The target is the transcriptional regulator MraZ.

Target sequence: MSIGRYDYSLDPKNRLSVPPKYRETLAQEKGRSFYLTSGMEGCLYLFLPSQWEKLLADDLKMFSLPDKEQERAFKRKFFSEAVEVEPDAQGRILVPQYLKEHAGLRFDVLVQGAGNRAEVWDAKRWTDYEKKMVAPAYKKIGKSLEI

Starting binder sequence: GRLAALKEALTDLYFAYQDVLARRRYALKEEQQRRREEGDDDEEILADLQAQIDEILAQAKELRKLYRKLRDATDKAAIEKRGRKIRAFIEASQ

Predicted structure:
């Protein structure tokens, strides 16, 4: 389970630190690489191998849409843009240019858990999105769920 | 050249120490969780652990600010100055 928030930086070579807990979990799974792909709302999704495998196993449920052409189009983009990223000796992964551009990543980068994945956000883009969409939805839905 | 090599070395130092801070934070959060799960959760002890976590977050934030200034520096004197500030901060934080 991916949880927590980490305020990191993108270096000049487009490398980004991965939280120690995530790297430790990767080692426990005997994996060498995370999976990084384009995410919704202009972020990136970062998966452990076990989370990626579960996503693939749940494919028919998670990506099932009434319009099968739209379903195929979404899957084609999502999976074709995915890349395996191995952390270096200092725990950094290389973010390909096309993913950097998708997420609009600049210097300040947020890595945060979202349960079954981690997300990588440009910090300013996250701040704007959080104010506009996340905080209002959390309050509204939280009342409905009475938690 | 030498200036670019210096900036790269300081970048590596920055990321290495941010990882040290992240590992310390992770260890403290694990200890905090362990105590809660085991019922060894004296309120004063948990508050002290949280204070240590908060200090690490403050240190990481300050170090990030110093690195941002290094990233923006373009001449030798500025890069050397920002490098000294980063190294001094790391030394004082250990």

All structures described here were modeled, and every effect on binding is a prediction rather than a measurement.

## Trial 1: Tyr26Leu

The Tyr26Leu variant was predicted to engage the target more strongly than the starting design did, and became the baseline. In the binder's first helix, tyrosine had rested against target Lys21 and Glu24, hydrogen bonding to the latter. Leucine gave up Glu24 and lay against Pro20 and Lys21, suggesting that nonpolar contact with the proline ring was worth more than the hydrogen bond.

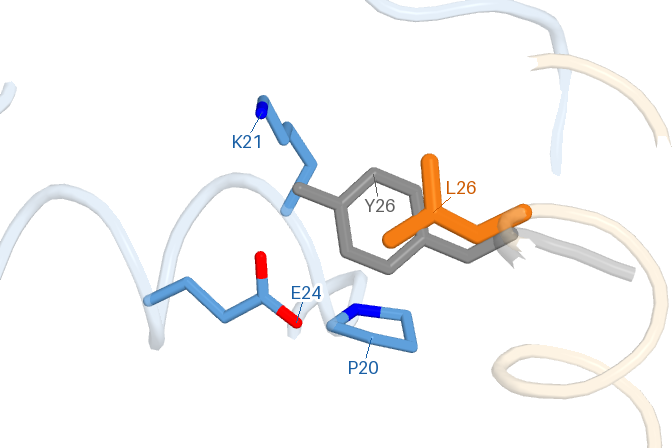
Tyr26Leu, with the old side chain in gray, the new one in orange, and target Pro20, Lys21 and Glu24 in blue. Each close-up shows one of several predicted models, with close polar atoms joined by dashes; the text counts only contacts that most of the models share.

## Trial 2: Phe15Glu

In the model, Phe15Glu performed far worse than the baseline and was dropped. The phenylalanine, in the first helix, had packed against target Asp11 and Arg92, whereas the variant could not be placed reliably. Glutamate can pair with arginine, but it probably could not replace the ring's broad surface.

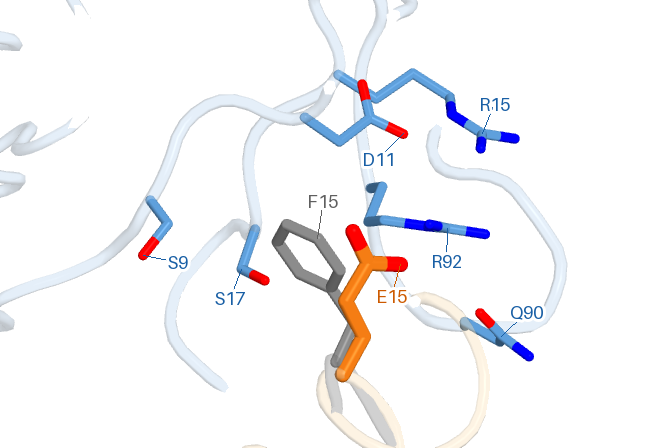
Phe15Glu, overlaid on the baseline pose, near target Asp11, Arg15 and Arg92.

## Trial 3: Leu26Met

When Leu26Met was tried, computed binding held about steady. Methionine preserved the contacts with target Pro20 and Lys21 and also reached Glu24. Either nonpolar side chain apparently covered this patch adequately, and leucine stayed.

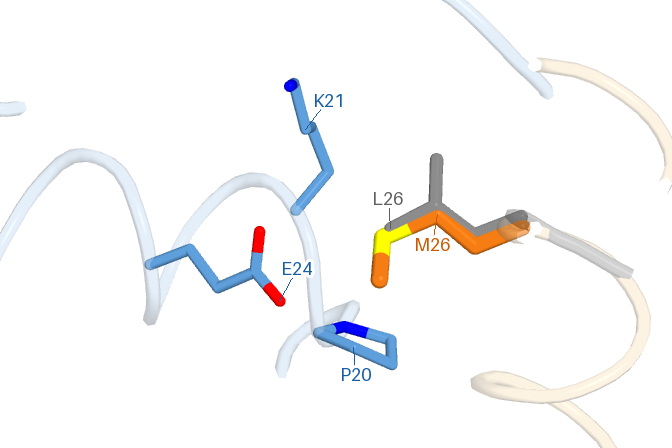
Leu26Met beside target Pro20, Lys21 and Glu24.

## Trial 4: Phe15Leu

Introducing Phe15Leu sharply decreased predicted affinity. Where phenylalanine had sat against target Asp11 and Arg92, leucine yielded no dependable bound arrangement. Hydrophobicity alone thus seemed insufficient, pointing to a need for the ring's size or flatness. Phe15 was retained.

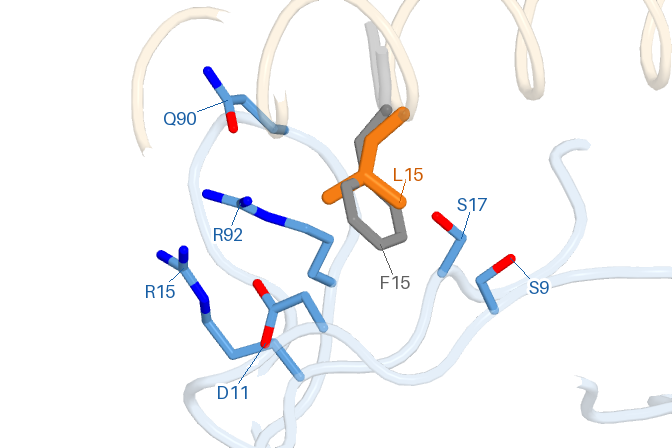
Phe15Leu among target Ser9, Asp11, Gln90 and Arg92.

## Trial 5: Arg25Ile

Given Arg25Ile, binding was expected to be essentially unaltered. The first-helix arginine had hydrogen bonded to the backbone of target Arg5, while isoleucine found no lasting partner. New contacts may have compensated: binder Gln18 met target Tyr8 and Ser17, and binder Arg71 bonded to the backbone of target Leu10. The substitution was not kept.

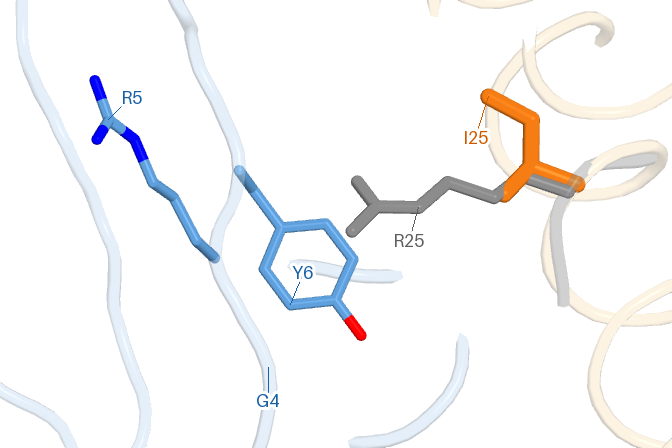
Arg25Ile next to target Gly4, Arg5 and Tyr6.

## Trial 6: Ala22Tyr and Arg71Tyr

The variant combining Ala22Tyr and Arg71Tyr was predicted to engage the target more strongly than the baseline did, and both substitutions were carried forward. In the first helix, Ala22 had touched only target Pro20; tyrosine added packing with Tyr6 and Tyr8 and a hydrogen bond to the Asp7 backbone. In the second helix, Tyr71 kept arginine's contact with target Phe107 and extended to Asp11 and Pro12.

Elsewhere, binder Glu8 gained a salt bridge to target Arg15, binder Gln18 met target Tyr8 and Ser17, and binder Tyr14 lost its packing on target Ser9. The new rings plausibly helped by covering more surface, although their separate contributions remained unknown.

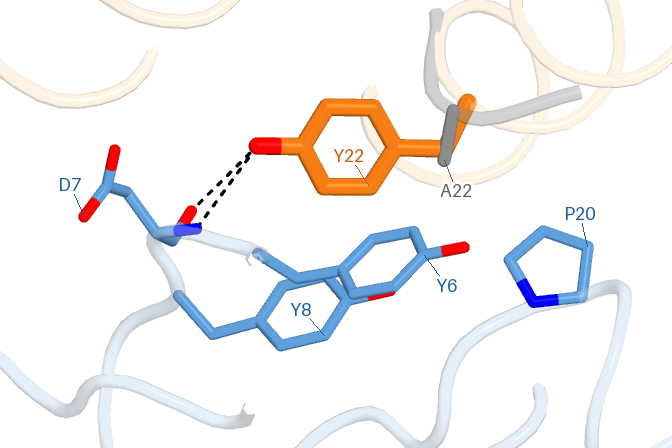
Ala22Tyr with target Tyr6, Asp7, Tyr8 and Pro20.

## Trial 7: Tyr14Phe

Against the target, the modeled Tyr14Phe variant performed on par with the baseline and was not adopted. Removing this first-helix hydroxyl eliminated a hydrogen bond to target Ser9 and left only a glancing contact, so the bond appeared to contribute little.

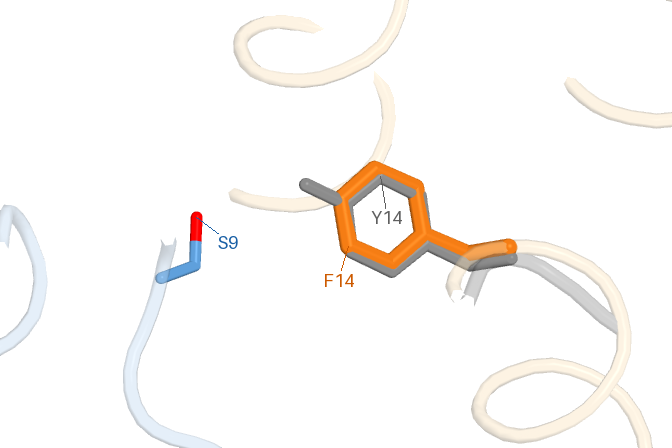
Tyr14Phe beside target Ser9.

## Trial 8: Lys29Glu

With Lys29Glu, computed binding rose, and the variant became the baseline. The first-helix lysine had made no persistent contact, and glutamate only grazed target Tyr6. Binder Arg25 now packed against that tyrosine, while the links from binder Glu8 to target Arg15 and from binder Gln18 to target Ser17 disappeared. Glutamate may have steadied Arg25, one helical turn away, but the contacts did not clearly explain the gain.

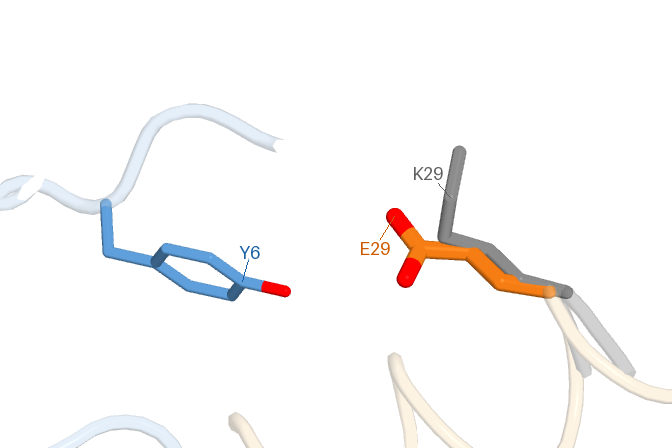
Lys29Glu near target Tyr6.

## Trial 9: Phe15Leu

Introducing Phe15Leu into the updated baseline decreased predicted affinity, though less severely than before. Leucine held on to target Arg92 but lost phenylalanine's contact with Asp11, consistent with a side chain too small to span both. Phenylalanine again stayed.

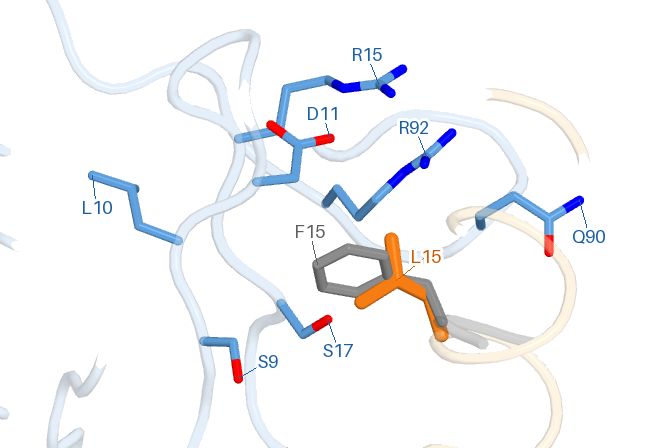
Phe15Leu with target Leu10, Asp11, Arg15 and Arg92.

## Trial 10: Tyr14His

For Tyr14His, the model anticipated little change in binding. Histidine lost the hydrogen bond to target Ser9 without forming a stable replacement, and binder Tyr71 slipped off target Asp11. Neither loss seemed costly, and the baseline stood.

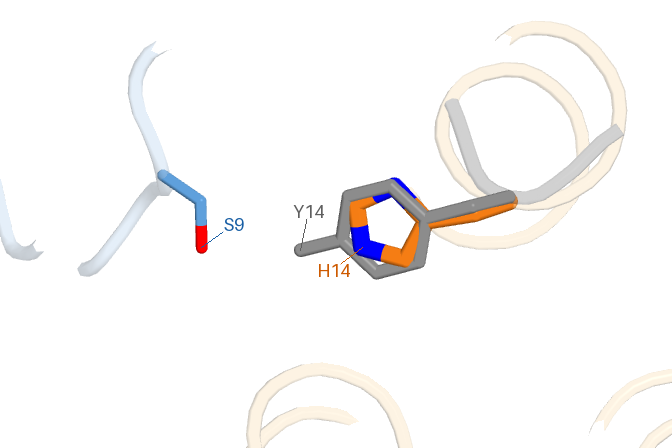
Tyr14His near target Ser9.

## Trial 11: Tyr14Val and Tyr17Gln

The variant carrying Tyr14Val and Tyr17Gln was predicted to engage the target about as strongly as the baseline did. The bond to target Ser9 vanished again, as did the contact between binder Tyr71 and target Asp11. Position 17, also in the first helix, had no consistent partner before or after. Both rings looked dispensable for binding, but neither substitution was kept.

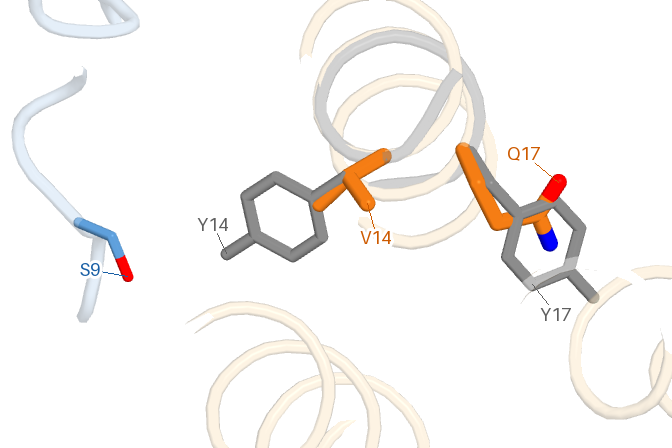
Tyr14Val and Tyr17Gln, shown with target Ser9.

## Trial 12: Asp12Ser and Tyr14Glu

Together, Asp12Ser and Tyr14Glu performed far worse than the baseline in the model and were discarded. In the first helix, Asp12 had touched target Gln90 and formed a salt bridge with Arg92, while binder Tyr14 had bonded to target Ser9. The variant gave no trustworthy complex. Since position 14 had tolerated other residues, the lost salt bridge was the likelier cause, although harm from a negative charge at 14 could not be excluded.

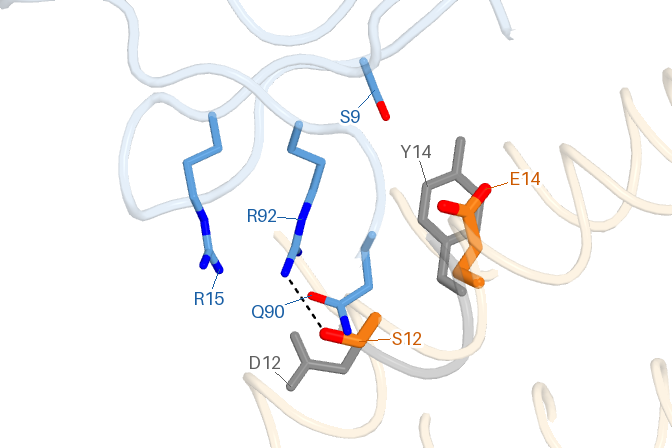
Asp12Ser and Tyr14Glu with target Ser9, Arg15, Gln90 and Arg92.

## Trial 13: Arg64Tyr

When Arg64Tyr was tried, computed binding dropped steeply. From the second helix, arginine had lain along target Asp7 and Tyr8 and hydrogen bonded to the Asp7 backbone. Tyrosine instead met target Phe107 and bonded to Asp108. New salt bridges from binder Glu8 and Arg23 to target Arg15 and Glu24, respectively, did not compensate. Arginine's hold on the target strand therefore seemed important, and Arg64 remained.

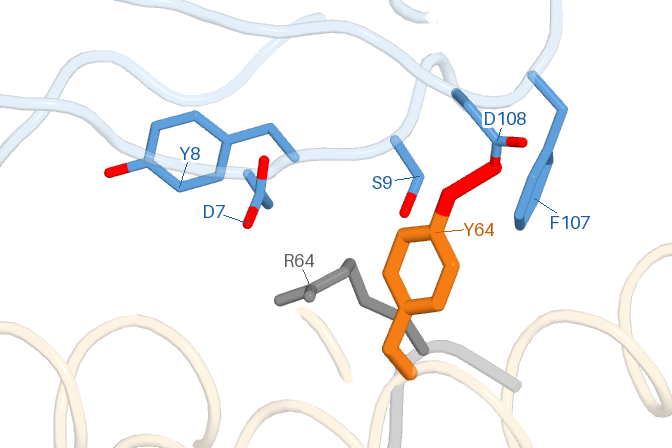
Arg64Tyr with target Asp7, Tyr8, Phe107 and Asp108.

## Trial 14: Arg23Tyr

Introducing Arg23Tyr into the binder's first helix greatly decreased predicted affinity, and it was rejected. Tyrosine kept arginine's contact with target Pro20 and added packing and a hydrogen bond with Glu24, while binder Phe15 and Gln18 reached target Ser17. However, binder Tyr22 lost target Tyr8 and the Asp7 backbone, and binder Tyr14 lost target Ser9. The local gains may have drawn the helix away from more valuable contacts.

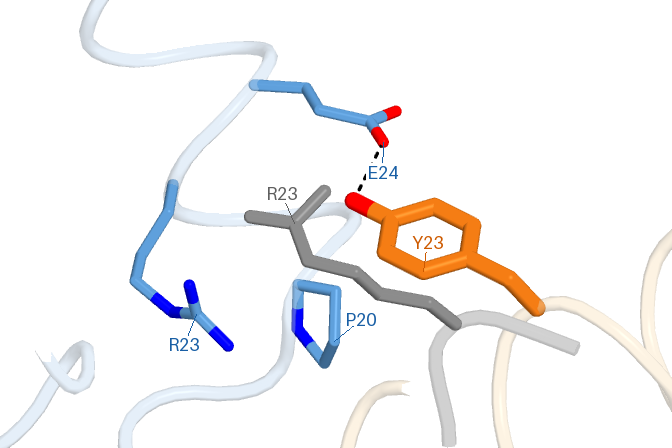
Binder Arg23Tyr facing target Pro20, Arg23 and Glu24.

## Trial 15: Tyr67Val

Given Tyr67Val, expected binding was much the same. The second-helix tyrosine had touched target Ser9 and Phe107; valine kept only Phe107, and binder Glu8 regained its salt bridge to target Arg15. A smaller nonpolar group appeared sufficient, but the baseline kept tyrosine.

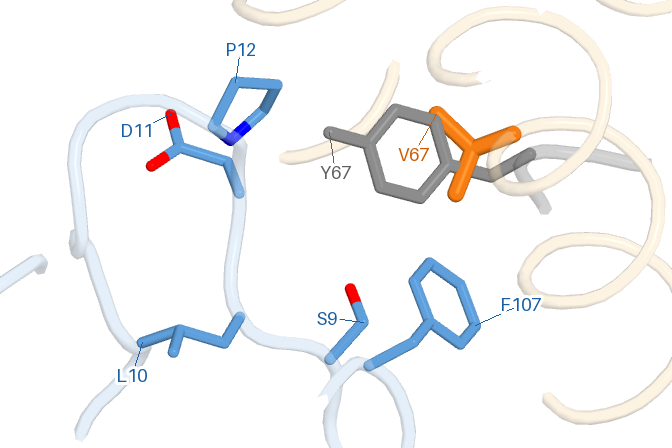
Tyr67Val near target Ser9, Pro12 and Phe107.

## Trial 16: Asp19Val

The Asp19Val variant was predicted to engage the target far less strongly than the baseline did and was set aside. The first-helix aspartate had formed a salt bridge with target Arg23, and with valine the binder's placement became uncertain. Leaving that arginine without its acidic partner was a likely cause.

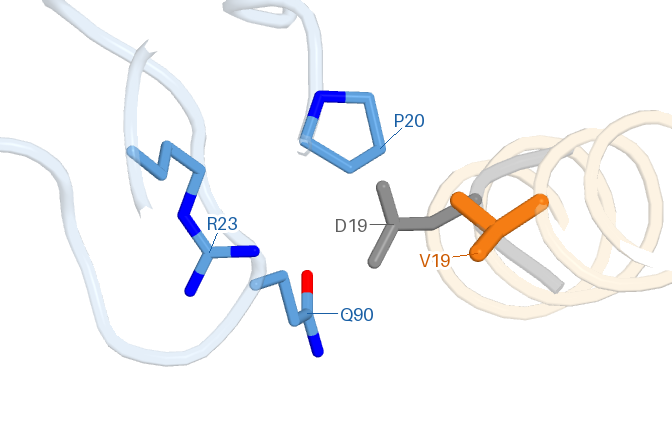
Asp19Val with target Pro20, Arg23 and Gln90.

## The final design and what MraZ favors

The best design carried Ala22Tyr, Tyr26Leu, Lys29Glu and Arg71Tyr. It was predicted to bind far better than the starting design, through a confidently modeled interface.

Final binder sequence: GRLAALKEALTDLYFAYQDVLYRRRLALEEEQQRRREEGDDDEEILADLQAQIDEILAQAKELRKLYRKLYDATDKAAIEKRGRKIRAFIEASQ

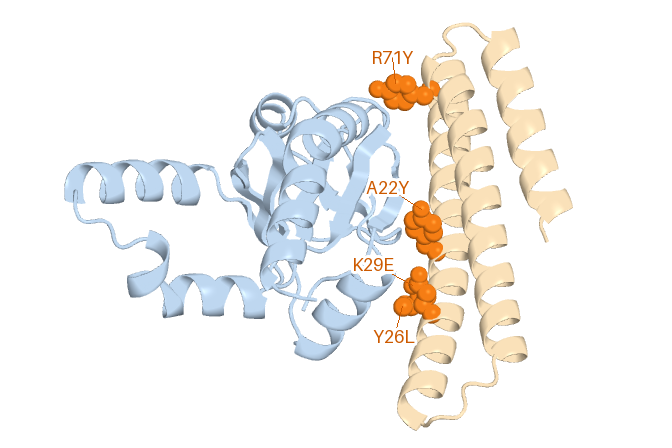
The final complex, with the target in pale blue, the binder in pale orange and the substituted side chains as orange spheres.

The predictions favored a binder with an aromatic ring at 15 against target Asp11 and Arg92, an acid at 19 for target Arg23, and arginine at 64 to reach the backbone of target Asp7. An acid at 12, opposite target Arg92, probably mattered too. They also favored leucine or methionine at 26 over target Pro20 and Lys21, glutamate over lysine at 29, and tyrosines at 22 and 71, assessed only as a pair.

Binder positions 14, 17, 25 and 67 allowed some variation. The changes to avoid were shrinking or charging Phe15, removing the acids that faced target arginines, and placing tyrosine at 23 or 64, where new contacts came at the expense of those with target Asp7 and Tyr8.